A binder for this STAS/SEC14 domain-containing protein, from a Caldilineaceae bacterium, faced a chemically mixed surface. The site combined helices and loops, with hydrophobic side chains lying among acidic and basic ones. The problem was to cover the nonpolar groups without taking neighbouring charges out of water and leaving them unpaired.

Target sequence: MTVIEVSAQIAVPDLLAAMEKLPTNELDELLQEARALQIRRKEEAELLSLIHWQLPPIQATRLKNLSQKQEEERITEEERRELLELTDMVEQADVERAEALWTLAQQRQLPLRDLLRQLNLERHLG

Starting binder, a 113-residue nanobody: QVQLVESGGGLVQPGRSLRLSCAASGYTFSILYMAWYRQAPGKQRELVASILLNGYPEYADSVKGRFTISRDNGKNTVYLQMNSLKPEDTAVYYCNVNGGDYWGQGTQVTVSS

Structure prediction before any mutation:
């Protein structure tokens, strides 16, 4: 059987009228699939939020300054503790980002490289 | 200056093993994804294996069960353990970071009798 895809626009009232004509079991299945789609969209948005998360600008600037002080061996003990806390936050976020990327790649059935490029992460991570 | 330095290639007989290393330096950003590609003369560069920061790997079908990718996050270094080598594995092997466009010079692997 040859299948030809065409695009169409369907107004919501017309879709609802068509749904009213479905047998009860088919309407229940449609609603179940619609709920699964809604949940999946929510889950995808959460994954993207983890993937794009970045340290707030004030803390990012502070991290950069503290890192420079450490390289120049002029960091205080208190500043070193602060540096460790900020680096721990970044490391934790990177772990969560990697797990979210893996999950999203599986959901989209994409190789990891293609997903990274689709999200522009090959240039952005720095 | 960003650098990718591949090493560990050589000439080996079929059925033998090699271990490749790639050290990434000069990066000011997180290295979430490291990969090995290979290119034989006259062929397109192809993915061999990749690994995420959390250790999750991908493998090309042609190397599954024979090659193992791993990484040392403290050294920004990715490894490729290549077992049961075949003549078809002959290629220049390159590593790649985060799916970017930068490529080093690679390391030659030749599998021949």
């Amino acid at each position: 059987m040859t299948v030809i895809e065409v695009s169409a626009q369907i107004a919501v009232p017309d879709l609802l009228a068509a749904m009213e004509k479905l047998p009860t079991n088919e309407l229940d299945e449609l609603l179940q699939e619609a709920r699964a789609l809604q949940i999946r969209r929510k889950e995808e948005a959460e994954l993207l939020s983890l993937i794009h998360w970045q340290l707030p600008p004030i803390q990012a600037t502070r991290l950069k300054n503290l890192s420079q002080k450490q390289e120049e061996e002029r960091i205080t003990e208190e500043e070193r503790r602060e540096l460790l806390e900020l680096t721990d936050m970044v490391e934790q976020a990177d772990v969560e980002r990697a797990e979210a990327l893996w999950t999203l790649a599986q959901q989209r059935q994409l190789p990891l490289r293609d997903l990274l490029r689709q999200l522009n992460l090959e240039r952005h991570l720095g | 200056q960003v650098q990718l330095v591949e090493s560990g290639g050589g000439l080996v007989q079929p059925g033998r093993s090699l271990r490749l290393s790639c050290a990434a330096s000069g990066y000011t950003f997180s290295i979430l994804y490291m990969a090995w590609y290979r290119q034989a003369p006259g062929k397109q560069r192809e993915l061999v294996a990749s690994i995420l920061l959390n250790g999750y790997p991908e493998y090309a079908d042609s190397v599954k069960g024979r090659f193992t990718i791993s990484r040392d996050n403290g050294k920004n270094t990715v490894y490729l353990q290549m077992n049961s080598l075949k003549p078809e594995d002959t290629a220049v092997y390159y590593c790649n970071v985060n799916g970017g466009d930068y490529w080093g010079q690679g390391t030659q692997v030749t599998v021949s009798s």

All structures and substitution effects were inferred from computation rather than measured. Residues are numbered sequentially along each chain, not by an antibody scheme. Every substitution was in the nanobody, whose binding loops are CDR1, CDR2 and CDR3. Each mutant was built on, and compared with, the best design so far, called the current lead.

## Mutant 1: Leu32Pro

Put simply, Leu32Pro in CDR1 was predicted to make the nanobody stick far less tightly. Leucine had rested against target Arg97 and Leu125, whereas the mutant could not be placed reliably on the target. Proline restricts the backbone and lacks an amide hydrogen, so it may have distorted the loop as well as removing a contact.

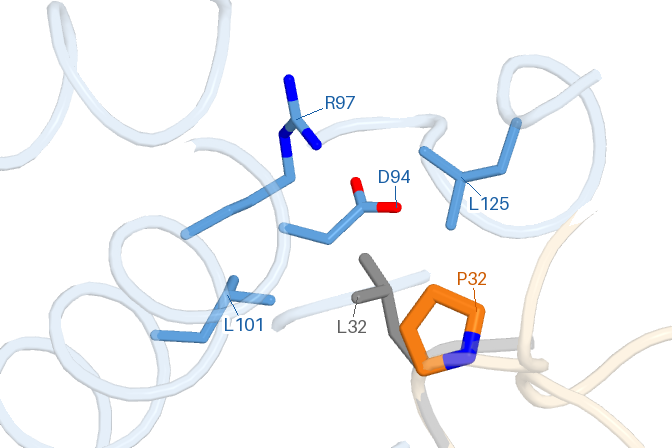
Leu32Pro laid onto the earlier pose, with the old side chain gray, the new one orange, and target Asp94, Arg97, Leu101 and Leu125 blue. Only one of the repeated predictions is pictured each time, with dashes for its possible hydrogen bonds; the text goes by what most predictions agree on, which may be fewer bonds.

## Mutant 2: Phe29Met

What Phe29Met in CDR1 did to predicted binding was improve it, and this mutant became the current lead. Phenylalanine had lain against the target's terminal Leu125 and Gly126. Methionine only grazed target Val90, while binder Asn98 gained contact with Leu125. The benefit may therefore have come from removing the ring and letting the target's tail settle differently.

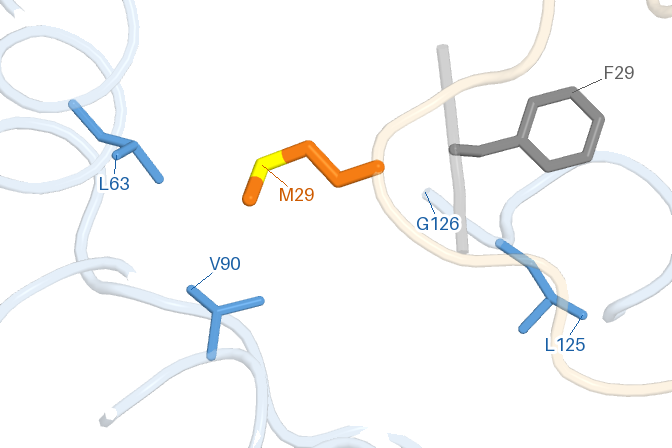
Phe29Met with target Leu63, Val90, Leu125 and Gly126.

## Mutant 3: Gly99Leu

As modelled, Gly99Leu in CDR3 rendered the binder no more or less sticky, and it was not kept. The glycine backbone had hydrogen-bonded to target Arg113 and Arg117; leucine instead packed against Arg113, Leu116 and Glu122. Among other shifts, binder Asp101 lost its salt bridge to Arg117. New packing plausibly offset lost polar bonds.

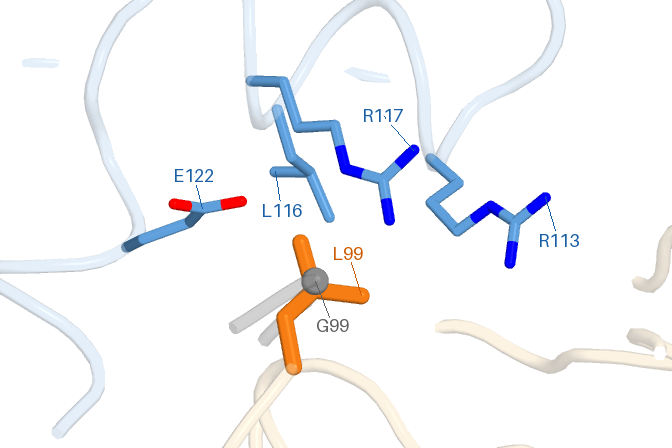
Gly99Leu with target Arg113, Leu116, Arg117 and Glu122.

## Mutant 4: Pro57Leu

In the calculations, Pro57Leu in CDR2 appeared neutral, so proline stayed. Both residues merely brushed target Trp102, suggesting a position too peripheral for extra hydrophobic surface to matter.

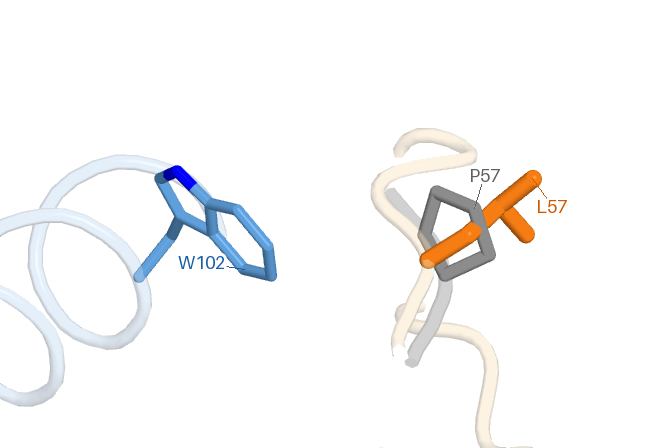
Pro57Leu beside target Trp102.

## Mutant 5: Leu53Tyr

Leu53Tyr in CDR2 was predicted to make the binder hold more tightly, and it was carried forward. Leucine had contacted target Asp94, and tyrosine extended that contact to Val95. The broad ring probably covered the helix more fully, outweighing the loss of a hydrogen bond from binder Glu58 to the backbone of target Leu112.

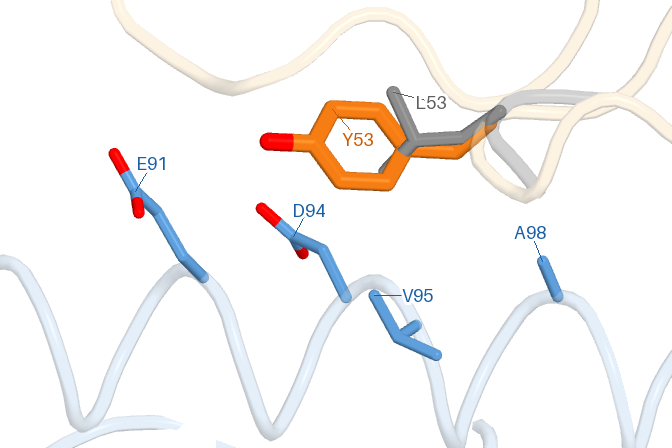
Leu53Tyr with target Glu91, Asp94, Val95 and Ala98.

## Mutant 6: Gly100Thr

Gly100Thr in CDR3 did essentially nothing to computed binding and was set aside. Glycine had made only glancing contacts. Threonine met target Glu122 and hydrogen-bonded through its backbone to Arg113, which also gained a salt bridge with binder Asp101. These additions brought no evident benefit, perhaps because exposed polar groups must give up water to pair.

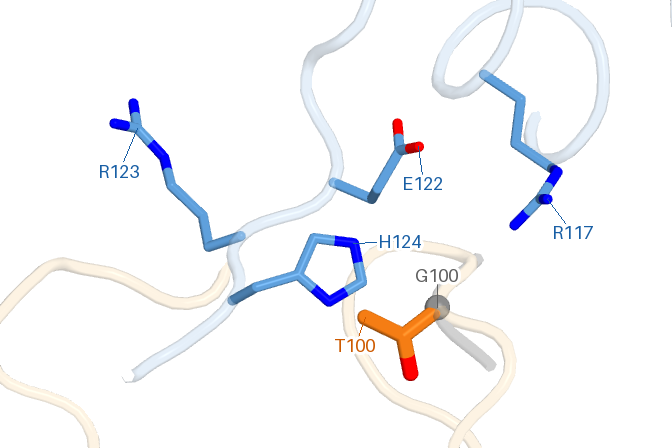
Gly100Thr with target Arg117, Glu122, Arg123 and His124.

## Mutant 7: Tyr27Ser and Tyr53Gly

Together, Tyr27Ser in CDR1 and Tyr53Gly in CDR2 rendered the modelled binder far less sticky, and both were discarded. Tyr27 had leaned on target Leu125, and Tyr53 on Asp94 and Val95; neither small replacement held a lasting contact. Binder Ser30 also lost its hydrogen bond to Asp94. Lost aromatic packing was a likely cause, although the cost could not be divided between the positions.

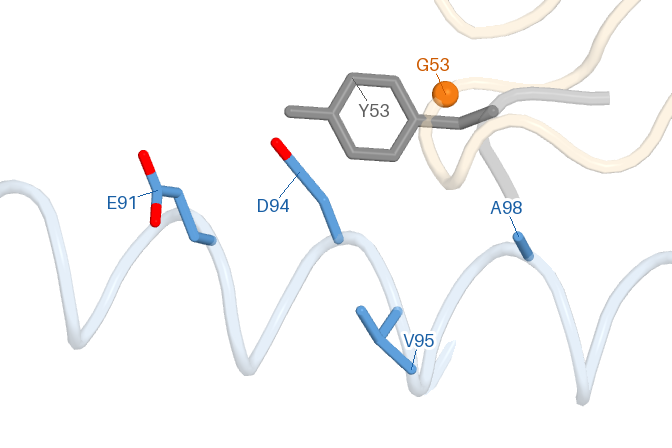
Tyr53Gly with target Glu91, Asp94, Val95 and Ala98.

## Mutant 8: Asn54Leu

Asn54Leu in CDR2 appeared to compromise predicted binding, and the current lead stood. Asparagine had sat against target Ala98, whereas leucine left that contact and only skimmed Val95. Its bulkier nonpolar end may have fitted poorly here. Added hydrophobicity generally pays only when the side chain can be buried.

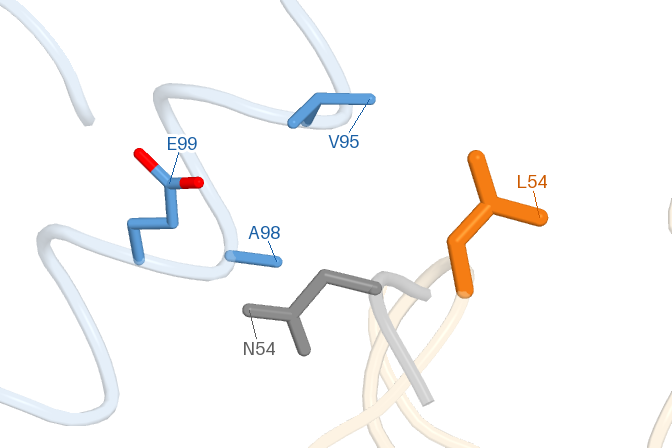
Asn54Leu with target Val95, Ala98 and Glu99.

## Mutant 9: Tyr27Ile and Asp101Tyr

Tyr27Ile in CDR1 with Asp101Tyr in CDR3 was predicted to loosen binding greatly, and neither was retained. In the current lead, Tyr27 touched target Leu125 and Asp101 formed a salt bridge with target Arg117. The mutant yielded no trustworthy bound arrangement, so its contacts could not show whether losing the ring, the charge or both was responsible.

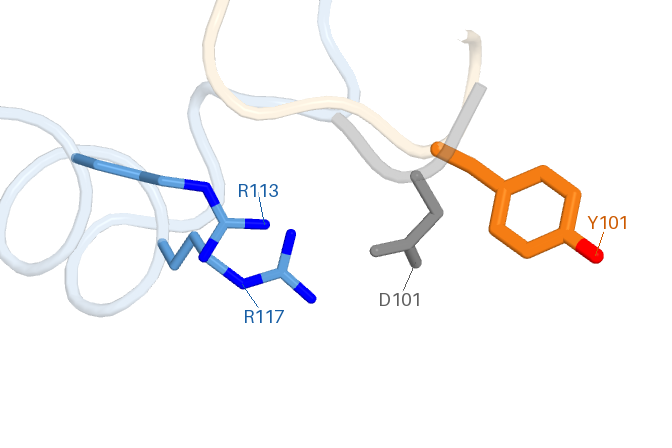
Asp101Tyr laid onto the earlier pose, with target Arg113 and Arg117.

## Mutant 10: Leu52Gly and Tyr53Leu

The effect of Leu52Gly with Tyr53Leu, both in CDR2, was to reduce computed binding sharply, and the pair was dropped. Leu52 had nestled among target Ala98, Trp102 and Leu112, while Tyr53 covered Asp94 and Val95. No dependable complex emerged for the mutant. Earlier designs had docked with leucine at 53, which cast suspicion on the loss of Leu52, but that substitution was never tested alone.

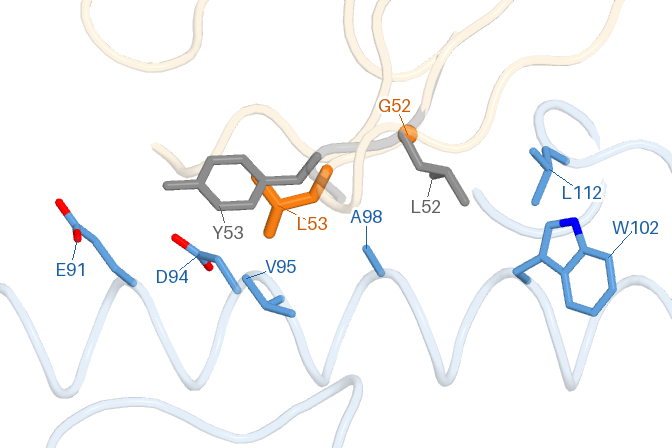
Leu52Gly and Tyr53Leu laid onto the earlier pose, with target Glu91, Asp94, Val95, Ala98, Trp102 and Leu112.

## Mutant 11: Met29Gly and Asn98Asp

Met29Gly in CDR1 and Asn98Asp in CDR3 rendered the binder stickier in the prediction, and this mutant became the current lead. Met29 had scarcely reached target His124, and Asn98 had contacted Leu125. Asp98 now engaged target Arg123 through packing, a salt bridge and a hydrogen bond between the backbones.

Gly29 itself hardly touched Arg123, but binder Tyr27 packed against that arginine, and Thr28 and Ser30 formed backbone hydrogen bonds to it. Binder Gly99 and Asp101 gave up their bonds to target Arg117. Plausibly, aspartate supplied a complementary charge while glycine made room, although neither could be credited separately.

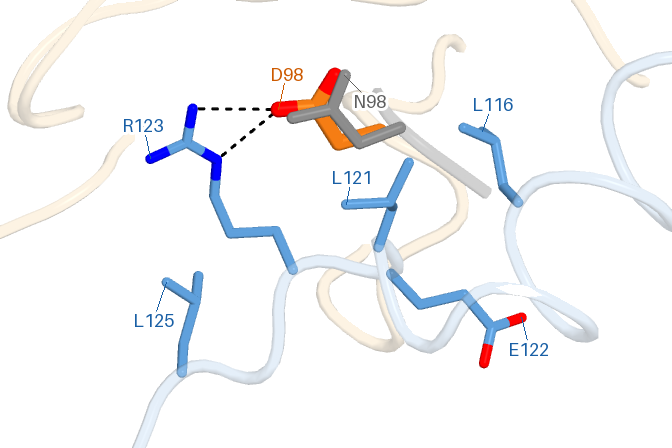
Asn98Asp with target Leu116, Leu121, Glu122, Arg123 and Leu125.

## Mutant 12: Tyr53Asn

By computation, Tyr53Asn appeared to compromise binding severely, so tyrosine remained. Its packing against target Asp94 and Val95 gave way to faint contacts with Asp94 and Ala98. New contacts from binder Tyr37 and Gly100 to target Arg113 did not compensate. A short polar side chain probably could not cover the helix as leucine or, better, tyrosine had.

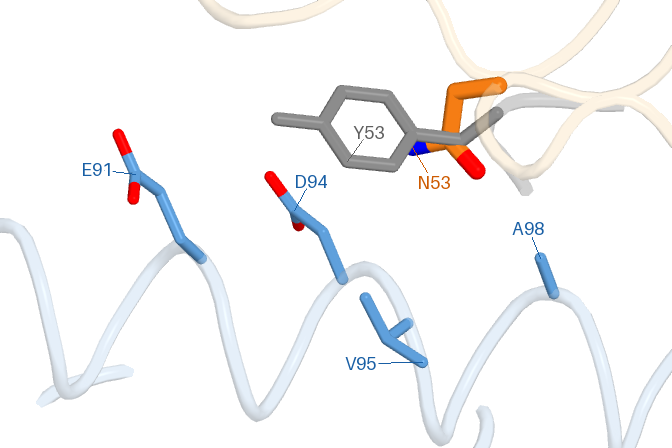
Tyr53Asn with target Glu91, Asp94, Val95 and Ala98.

## Mutant 13: Tyr27Phe and Gly99Leu

With Tyr27Phe and Gly99Leu, the binder was expected to stick much as before, and neither was adopted. Phenylalanine preserved the contact with target Arg123 and added Leu125. Leucine exchanged a backbone hydrogen bond to target Arg113 for packing against Arg113, Leu116 and Glu122. This result alone could not distinguish two neutral substitutions from two that cancelled.

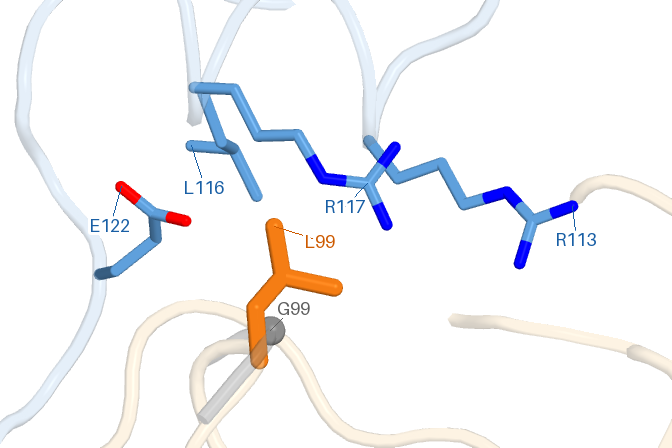
The Gly99Leu substitution of the double mutant, with target Arg113, Leu116, Arg117 and Glu122.

## Mutant 14: Tyr27Phe

Alone, Tyr27Phe did essentially nothing to predicted binding and was not carried forward. Either ring lay against target Arg123, with phenylalanine again reaching Leu125. The tyrosine hydroxyl thus seemed dispensable.

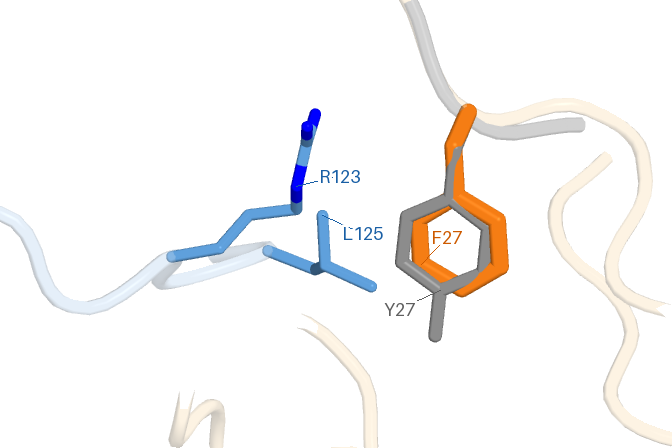
Tyr27Phe with target Arg123 and Leu125.

## Mutant 15: Gly99Leu

Gly99Leu by itself left the modelled binder about as sticky as the current lead, which kept glycine. Packing against target Arg113, Leu116 and Glu122 once more replaced the hydrogen bond to Arg113, and binder Leu47 gained contact with that arginine. Both substitutions in mutant 13 therefore appeared individually neutral.

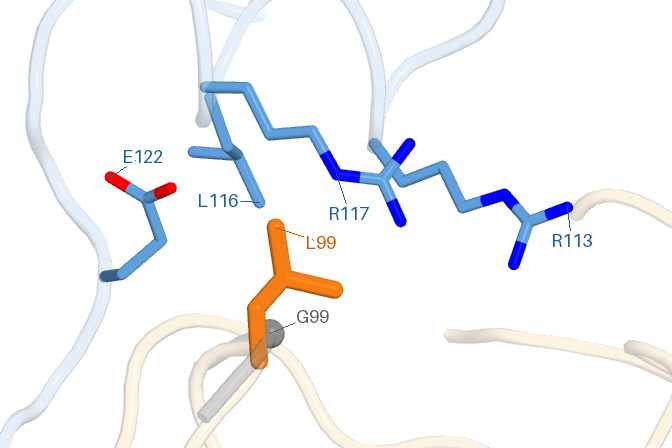
Gly99Leu alone, with target Arg113, Leu116, Arg117 and Glu122.

## Mutant 16: Asn54Gly and Gly99Leu

Asn54Gly combined with Gly99Leu appeared neutral in the calculations, and the current lead was unchanged. Leu99 made its familiar exchange. Gly54 lost contact with target Ala98, but binder Tyr56 picked up Ala98 and Glu99, while binder Leu32 and Leu52 each shed some packing. Compared with mutant 8, this suggested that position 54 tolerated losing its side chain better than accommodating leucine.

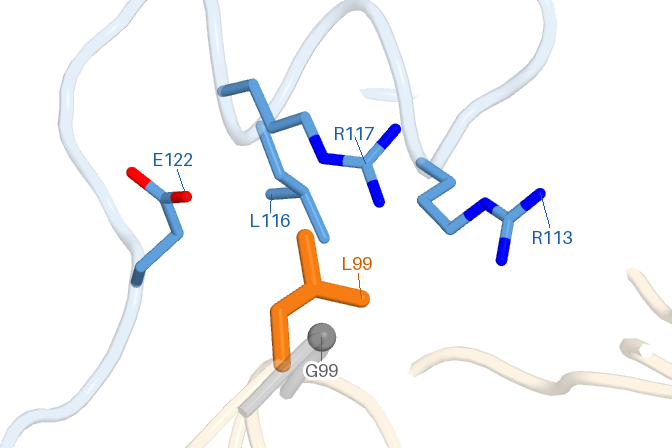
Gly99Leu in this double mutant, with target Arg113, Leu116, Arg117 and Glu122.

## Mutant 17: Gly29Phe

Gly29Phe, which restored the starting residue, was predicted to make the binder stick less tightly, so glycine was retained. Phenylalanine packed against target Arg123, which glycine had only grazed, but the backbone hydrogen bonds from binder Thr28 and Ser30 to that arginine disappeared. The ring apparently displaced interactions worth more than its own, consistent with the benefit of removing it in mutant 2.

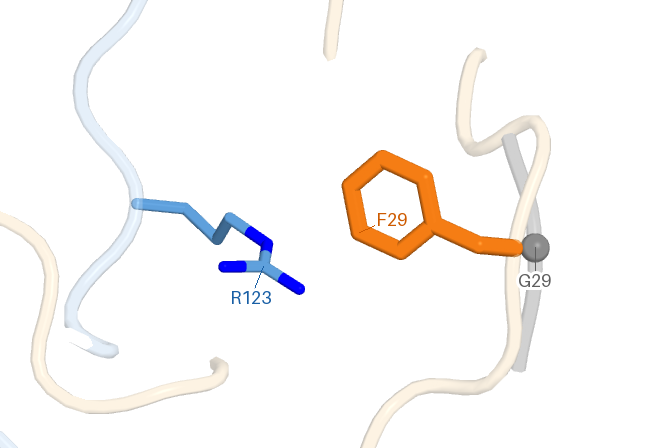
Gly29Phe beside target Arg123.

## The final design and the target's preferences

The best design was mutant 11, whose predicted binding was far better than that of the starting nanobody and whose interface was modelled with confidence. Its net substitutions were Phe29Gly, Leu53Tyr and Asn98Asp.

Final sequence: QVQLVESGGGLVQPGRSLRLSCAASGYTGSILYMAWYRQAPGKQRELVASILYNGYPEYADSVKGRFTISRDNGKNTVYLQMNSLKPEDTAVYYCNVDGGDYWGQGTQVTVSS

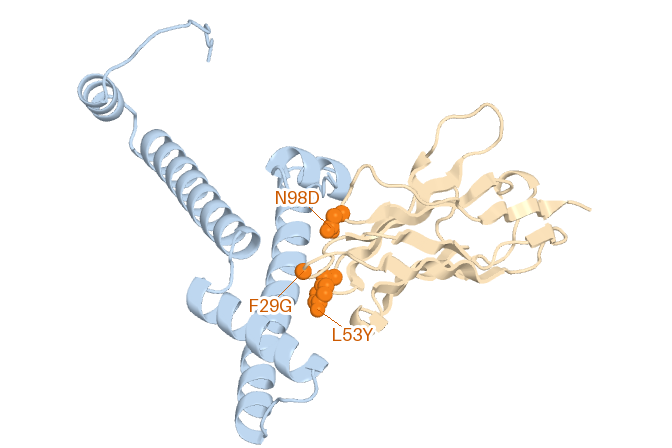
The final complex, with the target pale blue, the binder pale orange and the side chains that differ from the start as orange spheres.

Against the target's helices, the predictions favored substantial hydrophobic or aromatic side chains. Binder Leu32 lay against Arg97, Ala98 and Leu101, Leu52 against Ala98, Trp102 and Leu112, and Tyr53 across Asp94 and Val95. Binder Tyr33, Tyr56 and Glu58 extended this surface but were never varied.

At the target's terminal loop, the predictions favored surrounding Arg123 with an acidic residue at binder position 98, an aromatic ring at 27, and backbone hydrogen bonds from 28 and 30, with glycine between them.

The changes they disfavored were proline at 32, phenylalanine at 29, a short polar residue at 53 and leucine at 54, along with the paired substitutions that stripped large side chains from 27, 52 or 53. Extra bulk at 57, 99 or 100 was tolerated but brought no predicted gain, even where it added contacts.